# Mutating a minibinder against the phenylalanine–tRNA ligase alpha subunit

The starting design was a 91-residue minibinder modelled against a segment of the phenylalanine–tRNA ligase alpha subunit from Enterobacteriaceae.

Target sequence: MSHLAELVASATAAINQASDVAALDNVRVEYLGKKGHLTLQMTTLRELPPEERPAAGAVINEAKEQVQQALNARKASLESAALNARLAAETIDISLPGRRIENGGLAPGYAYHRSY

Starting binder: SPMMTLDEAERILRRKVKDPAKRDLILDIIDYIRRNIKDPEEREILASNALIAIEMAAKGGAKGVRLFLNLLKEFIPVPEEFLRSLRRLEQ

Backbone model:
Amino acid sequence: MSHLAELVASATAAINQASDVAALDNVRVEYLGKKGHLTLQMTTLRELPPEERPAAGAVINEAKEQVQQALNARKASLESAALNARLAAETIDISLPGRRIENGGLAPGYAYHRSY
Amino acid sequence: SPMMTLDEAERILRRKVKDPAKRDLILDIIDYIRRNIKDPEEREILASNALIAIEMAAKGGAKGVRLFLNLLKEFIPVPEEFLRSLRRLEQ
Repeated sequence: MSHLAELVASATAAINQASDVAALDNVRVEYLGKKGHLTLQMTTLRELPPEERPAAGAVINEAKEQVQQALNARKASLESAALNARLAAETIDISLPGRRIENGGLAPGYAYHRSY
Repeated sequence: SPMMTLDEAERILRRKVKDPAKRDLILDIIDYIRRNIKDPEEREILASNALIAIEMAAKGGAKGVRLFLNLLKEFIPVPEEFLRSLRRLEQ
């Protein structure tokens, strides 16, 4: 199809393959950073008549926005999965009765579950 | 190069964007770029994107300015006052 559609598909595939927030930010930089593939698409408008450039630029901005929305959704998904894993680990830790025998205190069940 | 310069972007801004709040914000952003970004390649990228923000602003709304500020954050820290002005436009 068009090169722009291919860039959006490539960005979307890379977003879905990113396994953590750091890898996801690398994808953001590659496509939407200051020399990102979509960012540089605006410089191709010089090949169009001036009256056509605003409409073509709007299409490129729509593509950038679509990729940004996918990045935001993936980031939220990765952060939710990390939180759920921490909560599951803390629940298992609380249920181990042997640690509650220590005189003078219990192991903190929630000492760090909110600080990441 | 036939690509947009910051000076040409300003001329188009003054011609096409009649809302003083939108025009003044975009002009302040262009002036900020002039003061802080000297690399010709970076300026060309920003000027090309500024044209589109200006065209969108001329048609109404503030979405084009938001997209432009999101890009500008990749080059240089964006002053808080720009974000406040943008939020007023988005109300």

The binder met the target through its third and fourth helices. On helix 3, Ser48, Asn49 and Ile52 gathered around target Met42, while Glu41 and Glu42 paired with target Lys35 and Lys34. Helix 4 added salt bridges from Lys63 to target Glu65 and from Glu74 to target Arg28.

All structures were predicted, and every outcome came from comparing computed interfaces, with nothing measured. Each round mutated the best design so far, the incumbent, and was judged against it.

## Round 1: K63E

K63E weakened predicted binding. Binder Lys63 had formed a salt bridge with target Glu65, whereas the glutamate found no lasting partner, plausibly because like charges repel. The starting design remained the incumbent.

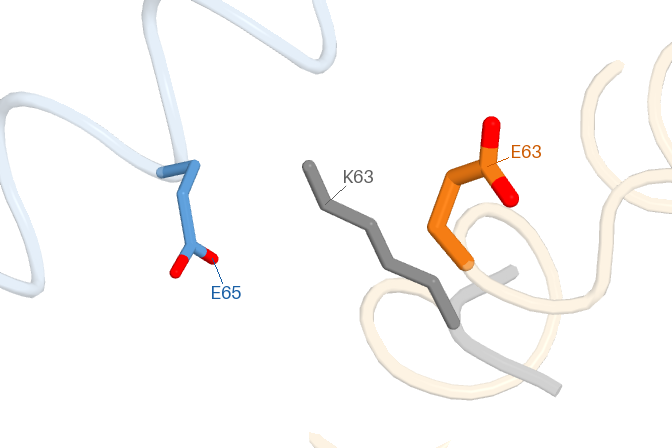
K63E beside target Glu65, with the old side chain gray, the new one orange and target residues blue. Only one of the repeated predictions is pictured each time, with dashes for its possible hydrogen bonds; the discussion ignores those that don't recur across predictions.

## Round 2: E74Q

E74Q underperformed in silico and was dropped. The neutral amide turned the salt bridge with target Arg28 into a hydrogen bond and no longer rested on target Gly33 and Lys34. Binder Ile45, Asn49 and Leu71 also lost packing, suggesting that the charge helped seat the wider interface.

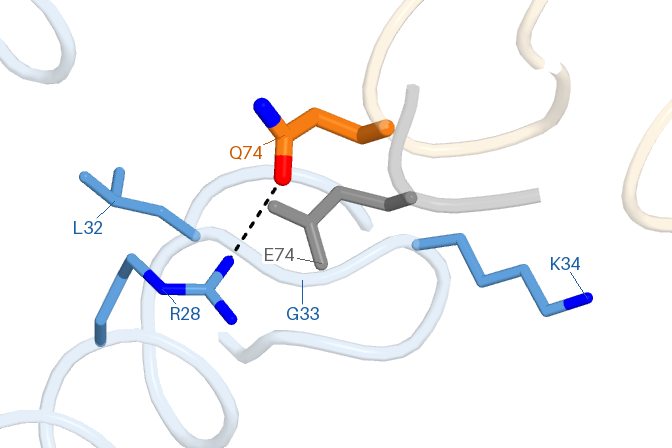
E74Q with target Arg28, Leu32, Gly33 and Lys34.

## Round 3: I52V+L71M

I52V+L71M gave a better predicted binder, which became the incumbent. On helix 3, the smaller valine kept touching target Met42 and Gly57 but let go of target Leu45. On helix 4, methionine lay against target Thr39 as leucine had. These contacts did not explain the gain or show which mutation supplied it.

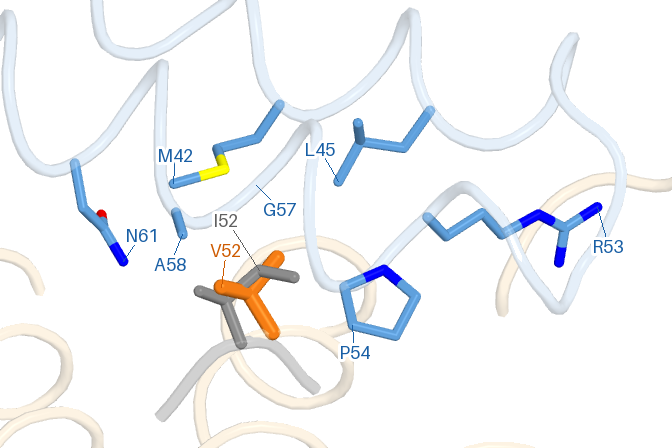
I52V among target Met42, Leu45, Gly57 and their neighbours.

## Round 4: E41L+E44V

With E41L+E44V, the modelled interaction got weaker, so both helix 3 glutamates stayed. They had formed salt bridges with target Lys35 and Arg46, respectively. The leucine only grazed target Leu40 and Thr43, and the valine leaned on target Arg46. Nonpolar contact was apparently a poor exchange for charge pairing at one or both sites.

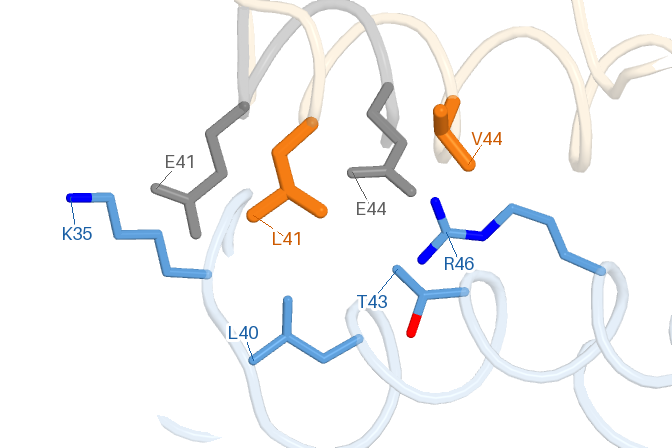
E41L+E44V with target Lys35, Leu40, Thr43 and Arg46.

## Round 5: E55D

Predicted binding was far stronger with E55D, and it was carried forward. Both acids sat against target Pro54, but aspartate is one methylene shorter. That may have let helix 3 settle differently: binder Leu51 reached target Pro54, binder Ile45 moved from target Leu40 to Thr43, and binder Pro2 gained a backbone hydrogen bond to target Arg53. Binder Val52 and Leu67 gave up contact with target Met42 and Asn61, respectively.

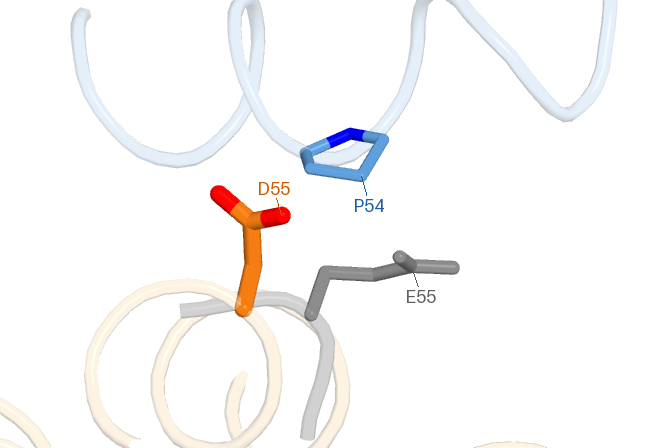
E55D next to target Pro54.

## Round 6: E41A

E41A left predicted binding about the same and was not kept. In this incumbent, binder Glu41 only brushed target Lys35, Leu40 and Thr43, so an alanine without persistent contacts probably sacrificed little.

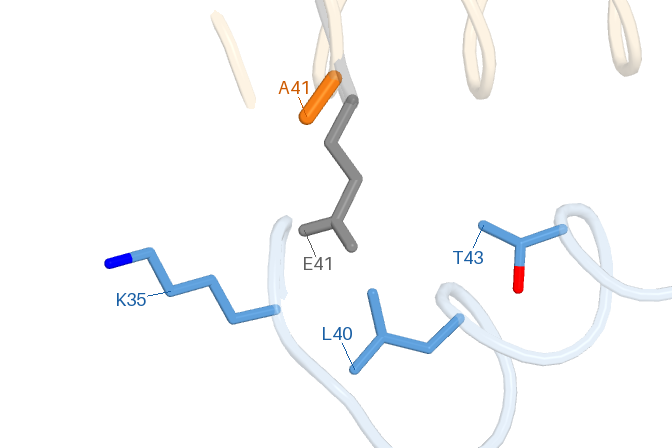
E41A with target Lys35, Leu40 and Thr43.

## Round 7: L51M

L51M matched the incumbent in silico, and leucine stayed. Either helix 3 side chain covered target Arg53 and Pro54, suggesting that this patch accepts both branched and unbranched nonpolar groups of similar size.

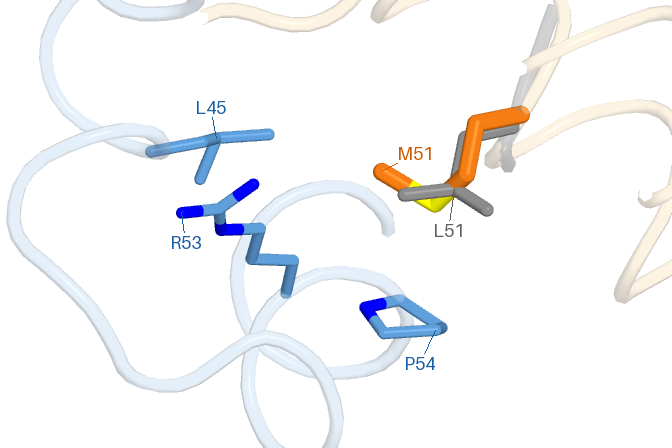
L51M with target Leu45, Arg53 and Pro54.

## Round 8: V52W

V52W produced a far poorer predicted binder and was discarded. Tryptophan retained valine's contacts with target Gly57 and Ala58 and added target Asn61, but binder Pro2, Glu44 and Leu51 lost contacts with target Arg53, Thr43 and Pro54. Glycine and alanine allow helices to approach closely, so the bulky ring may have wedged the surfaces apart.

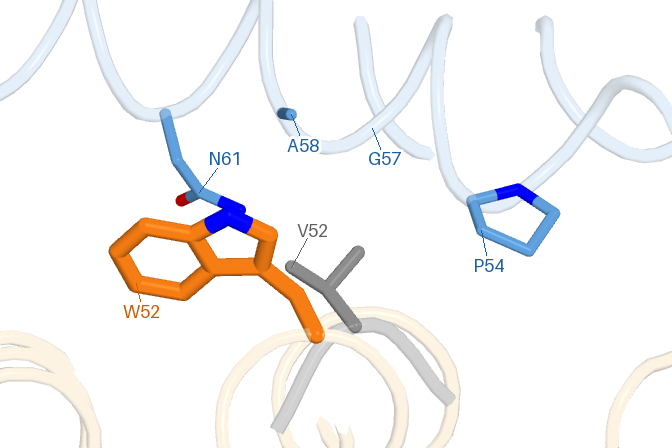
V52W with target Pro54, Gly57, Ala58 and Asn61.

## Round 9: I45H

The modelled interaction became much weaker with I45H, leaving the incumbent in place. Isoleucine on helix 3 had rested on target Thr43, whereas histidine met target Thr39 and Met42. Binder Glu44 and Ser48 lost packing, and binder Pro2 lost its hydrogen bond. A flat, polar ring seemed a poor fit for this central site.

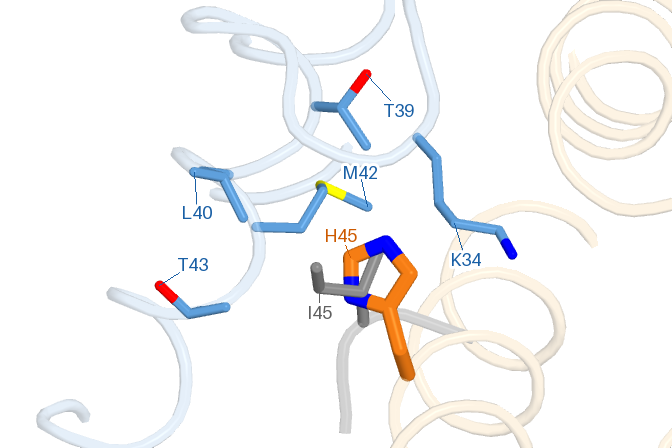
I45H among target Thr39, Met42, Thr43 and nearby residues.

## Round 10: M3F

M3F made no appreciable difference to predicted binding and was set aside. In the binder's N-terminal loop, phenylalanine lay against target Arg46 just as methionine had, and the ring gained no further partners.

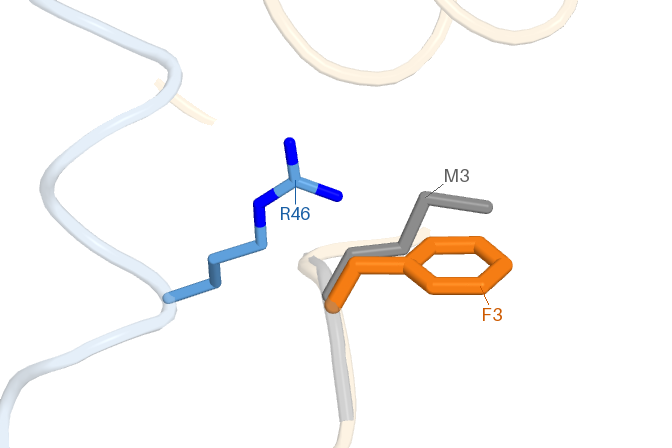
M3F beside target Arg46.

## Round 11: P40E

With P40E, the modelled interaction was essentially unchanged, so proline remained. Neither residue made sustained contact with the target from this early part of helix 3, which probably explains why the added charge mattered little.

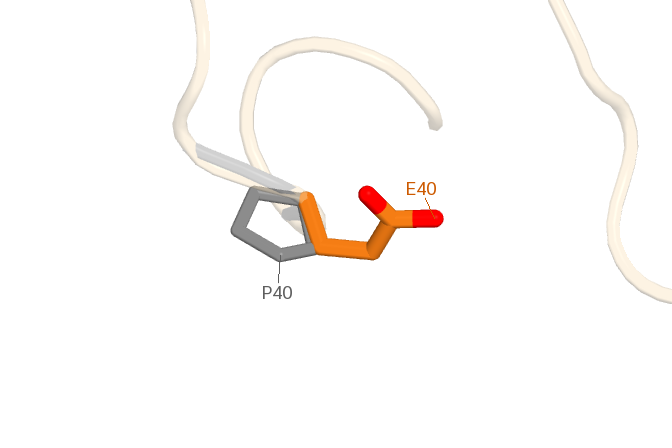
P40E, with no target residue near enough to be drawn.

## Round 12: L67Q

L67Q outperformed the incumbent in silico and took its place. Leucine on helix 4 had simply leaned on target Glu65. Glutamine lay against target Asn61 and Glu65 and hydrogen-bonded to both, as well as to target Glu62. An amide both donates and accepts hydrogen bonds, which likely suited this polar patch. Binder Asn49 also gained a hydrogen bond to target Asn61, while binder Glu44 and Ile45 added packing.

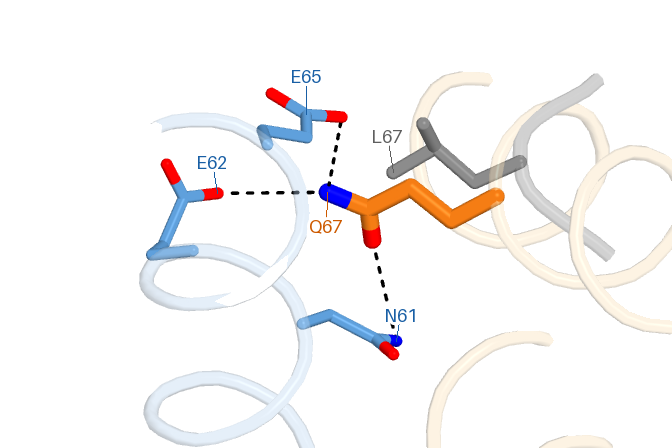
L67Q with target Asn61, Glu62 and Glu65.

## Round 13: L25I+Q67N

L25I+Q67N was expected to be a weaker binder and was rejected. Binder position 25, on helix 2, had no stable target contact before or after. The shorter asparagine kept only the hydrogen bond to target Glu65, and binder Lys63 lost its salt bridge, by then with target Glu62. Reduced reach was the likelier cause, although Q67N was not tested alone.

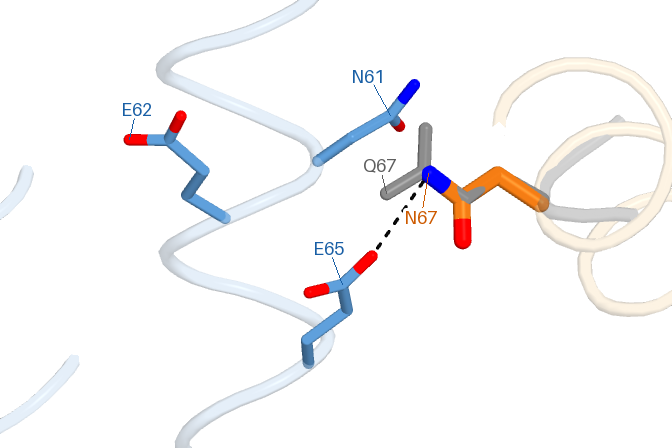
Q67N with target Asn61, Glu62 and Glu65.

## Round 14: M71L

The reversion M71L performed on a par with the incumbent in silico, so methionine stayed. It had nestled against target Met42 and Lys64, while leucine only skimmed target Thr39 and Lys64. This tolerance hinted that I52V mattered more in round 3, though the surrounding design had since changed.

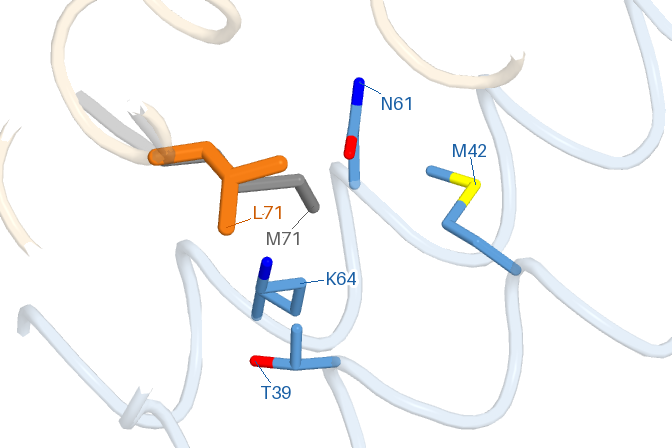
M71L with target Thr39, Met42, Asn61 and Lys64.

## Round 15: E44W+V52A

Predicted binding was weaker for E44W+V52A, and neither mutation was retained. Tryptophan added contact with target Leu45 but forfeited the salt bridge to target Arg46. Alanine still touched target Gly57 but fell short of target Ala58. Binder Ile45 also lost its packing. The missing charge, the added bulk or the undersized alanine could each have contributed.

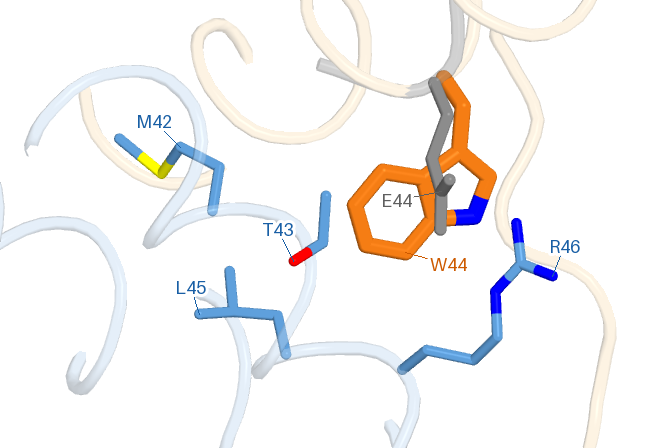
E44W with target Met42, Thr43, Leu45 and Arg46.

## Round 16: N49Q

N49Q had little effect on the modelled interaction, and the incumbent stood. The longer helix 3 amide preserved the hydrogen bond to target Asn61. Its packing against target Met42 disappeared, as did the bond from binder Gln67 to target Glu62, at no evident cost.

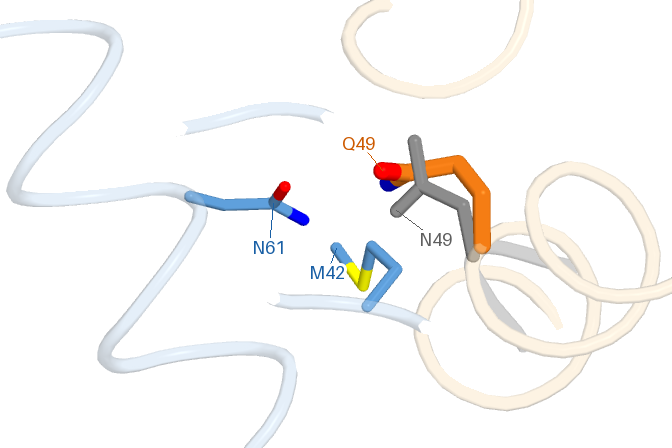
N49Q with target Met42 and Asn61.

## Round 17: K63R

K63R was a comparable predicted binder and was not adopted. Lysine had paired with target Glu62, while arginine bridged both target Glu62 and Glu65. Together with K63E, this suggested that positive charge mattered more than which side chain carried it.

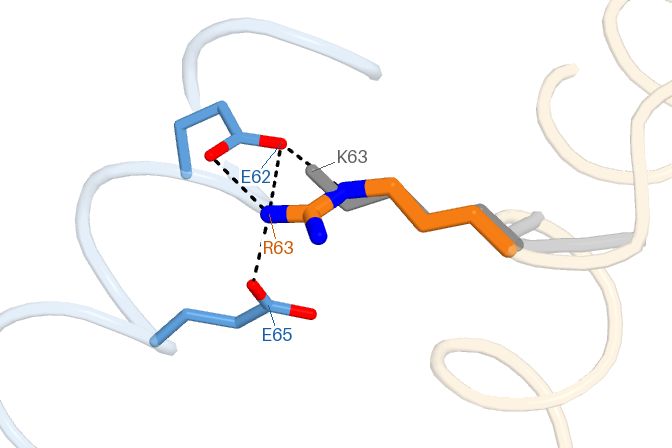
K63R with target Glu62 and Glu65.

## Round 18: M4F+S48F

M4F+S48F left predicted binding roughly level, so the incumbent held. Binder loop position 4 scarcely reached target Arg53 with either residue. On helix 3, Phe48 extended serine's contact with target Met42 to target Leu45, Arg46 and Arg53. Contacts lost by binder Glu44, Ile45 and Asn49 may have offset that larger footprint.

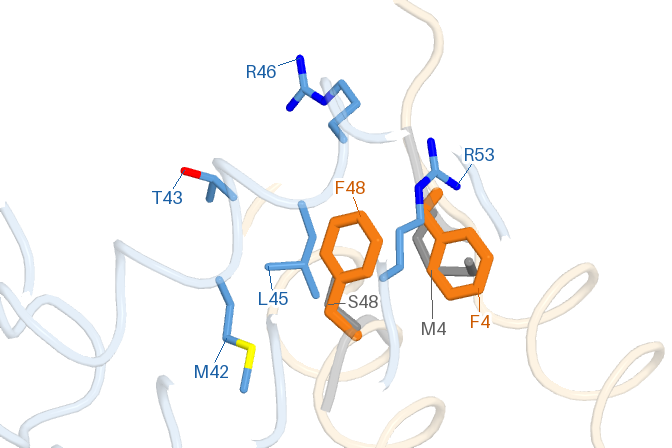
M4F+S48F with target Met42, Thr43, Leu45, Arg46 and Arg53.

## The final design and what the target favors

The best design came from round 12 and carried I52V+E55D+L67Q+L71M. Its interface was modelled with confidence, and its predicted binding was far stronger than that of the start.

Final binder: SPMMTLDEAERILRRKVKDPAKRDLILDIIDYIRRNIKDPEEREILASNALVAIDMAAKGGAKGVRQFLNMLKEFIPVPEEFLRSLRRLEQ

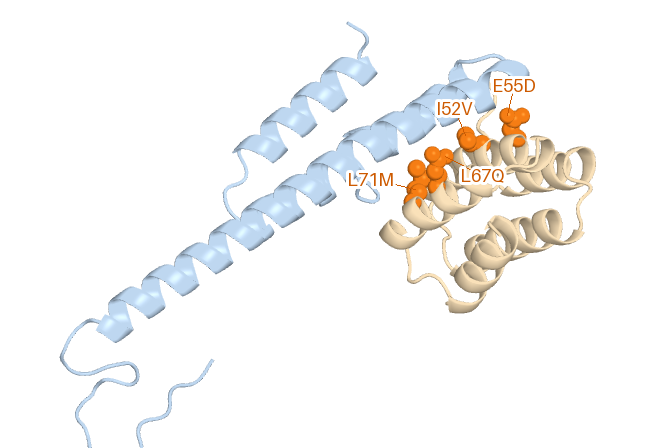
The final complex, with the target pale blue, the binder pale orange and side chains that differ from the start as orange spheres.

The predictions favor compact side chains along binder helix 3: aspartate at 55 against target Pro54, valine at 52 over target Gly57 and Ala58, and isoleucine at 45 on target Met42 and Thr43. Leucine and methionine serve about equally at binder positions 51 and 71.

Around this core, they favor polar complementarity. Binder Gln67 and a positive residue at 63 address target Asn61, Glu62 and Glu65, while binder Glu74 pairs with target Arg28. Binder Glu44 probably helps opposite target Arg46, although it was only changed in double mutants.

The modelled results argue most strongly against tryptophan at binder position 52 and histidine at 45, and also against reversing the charge at 63, neutralizing 74 or, less certainly, shortening 67. Extra contact alone is a poor guide, since larger side chains often gained partners while their neighbours lost them.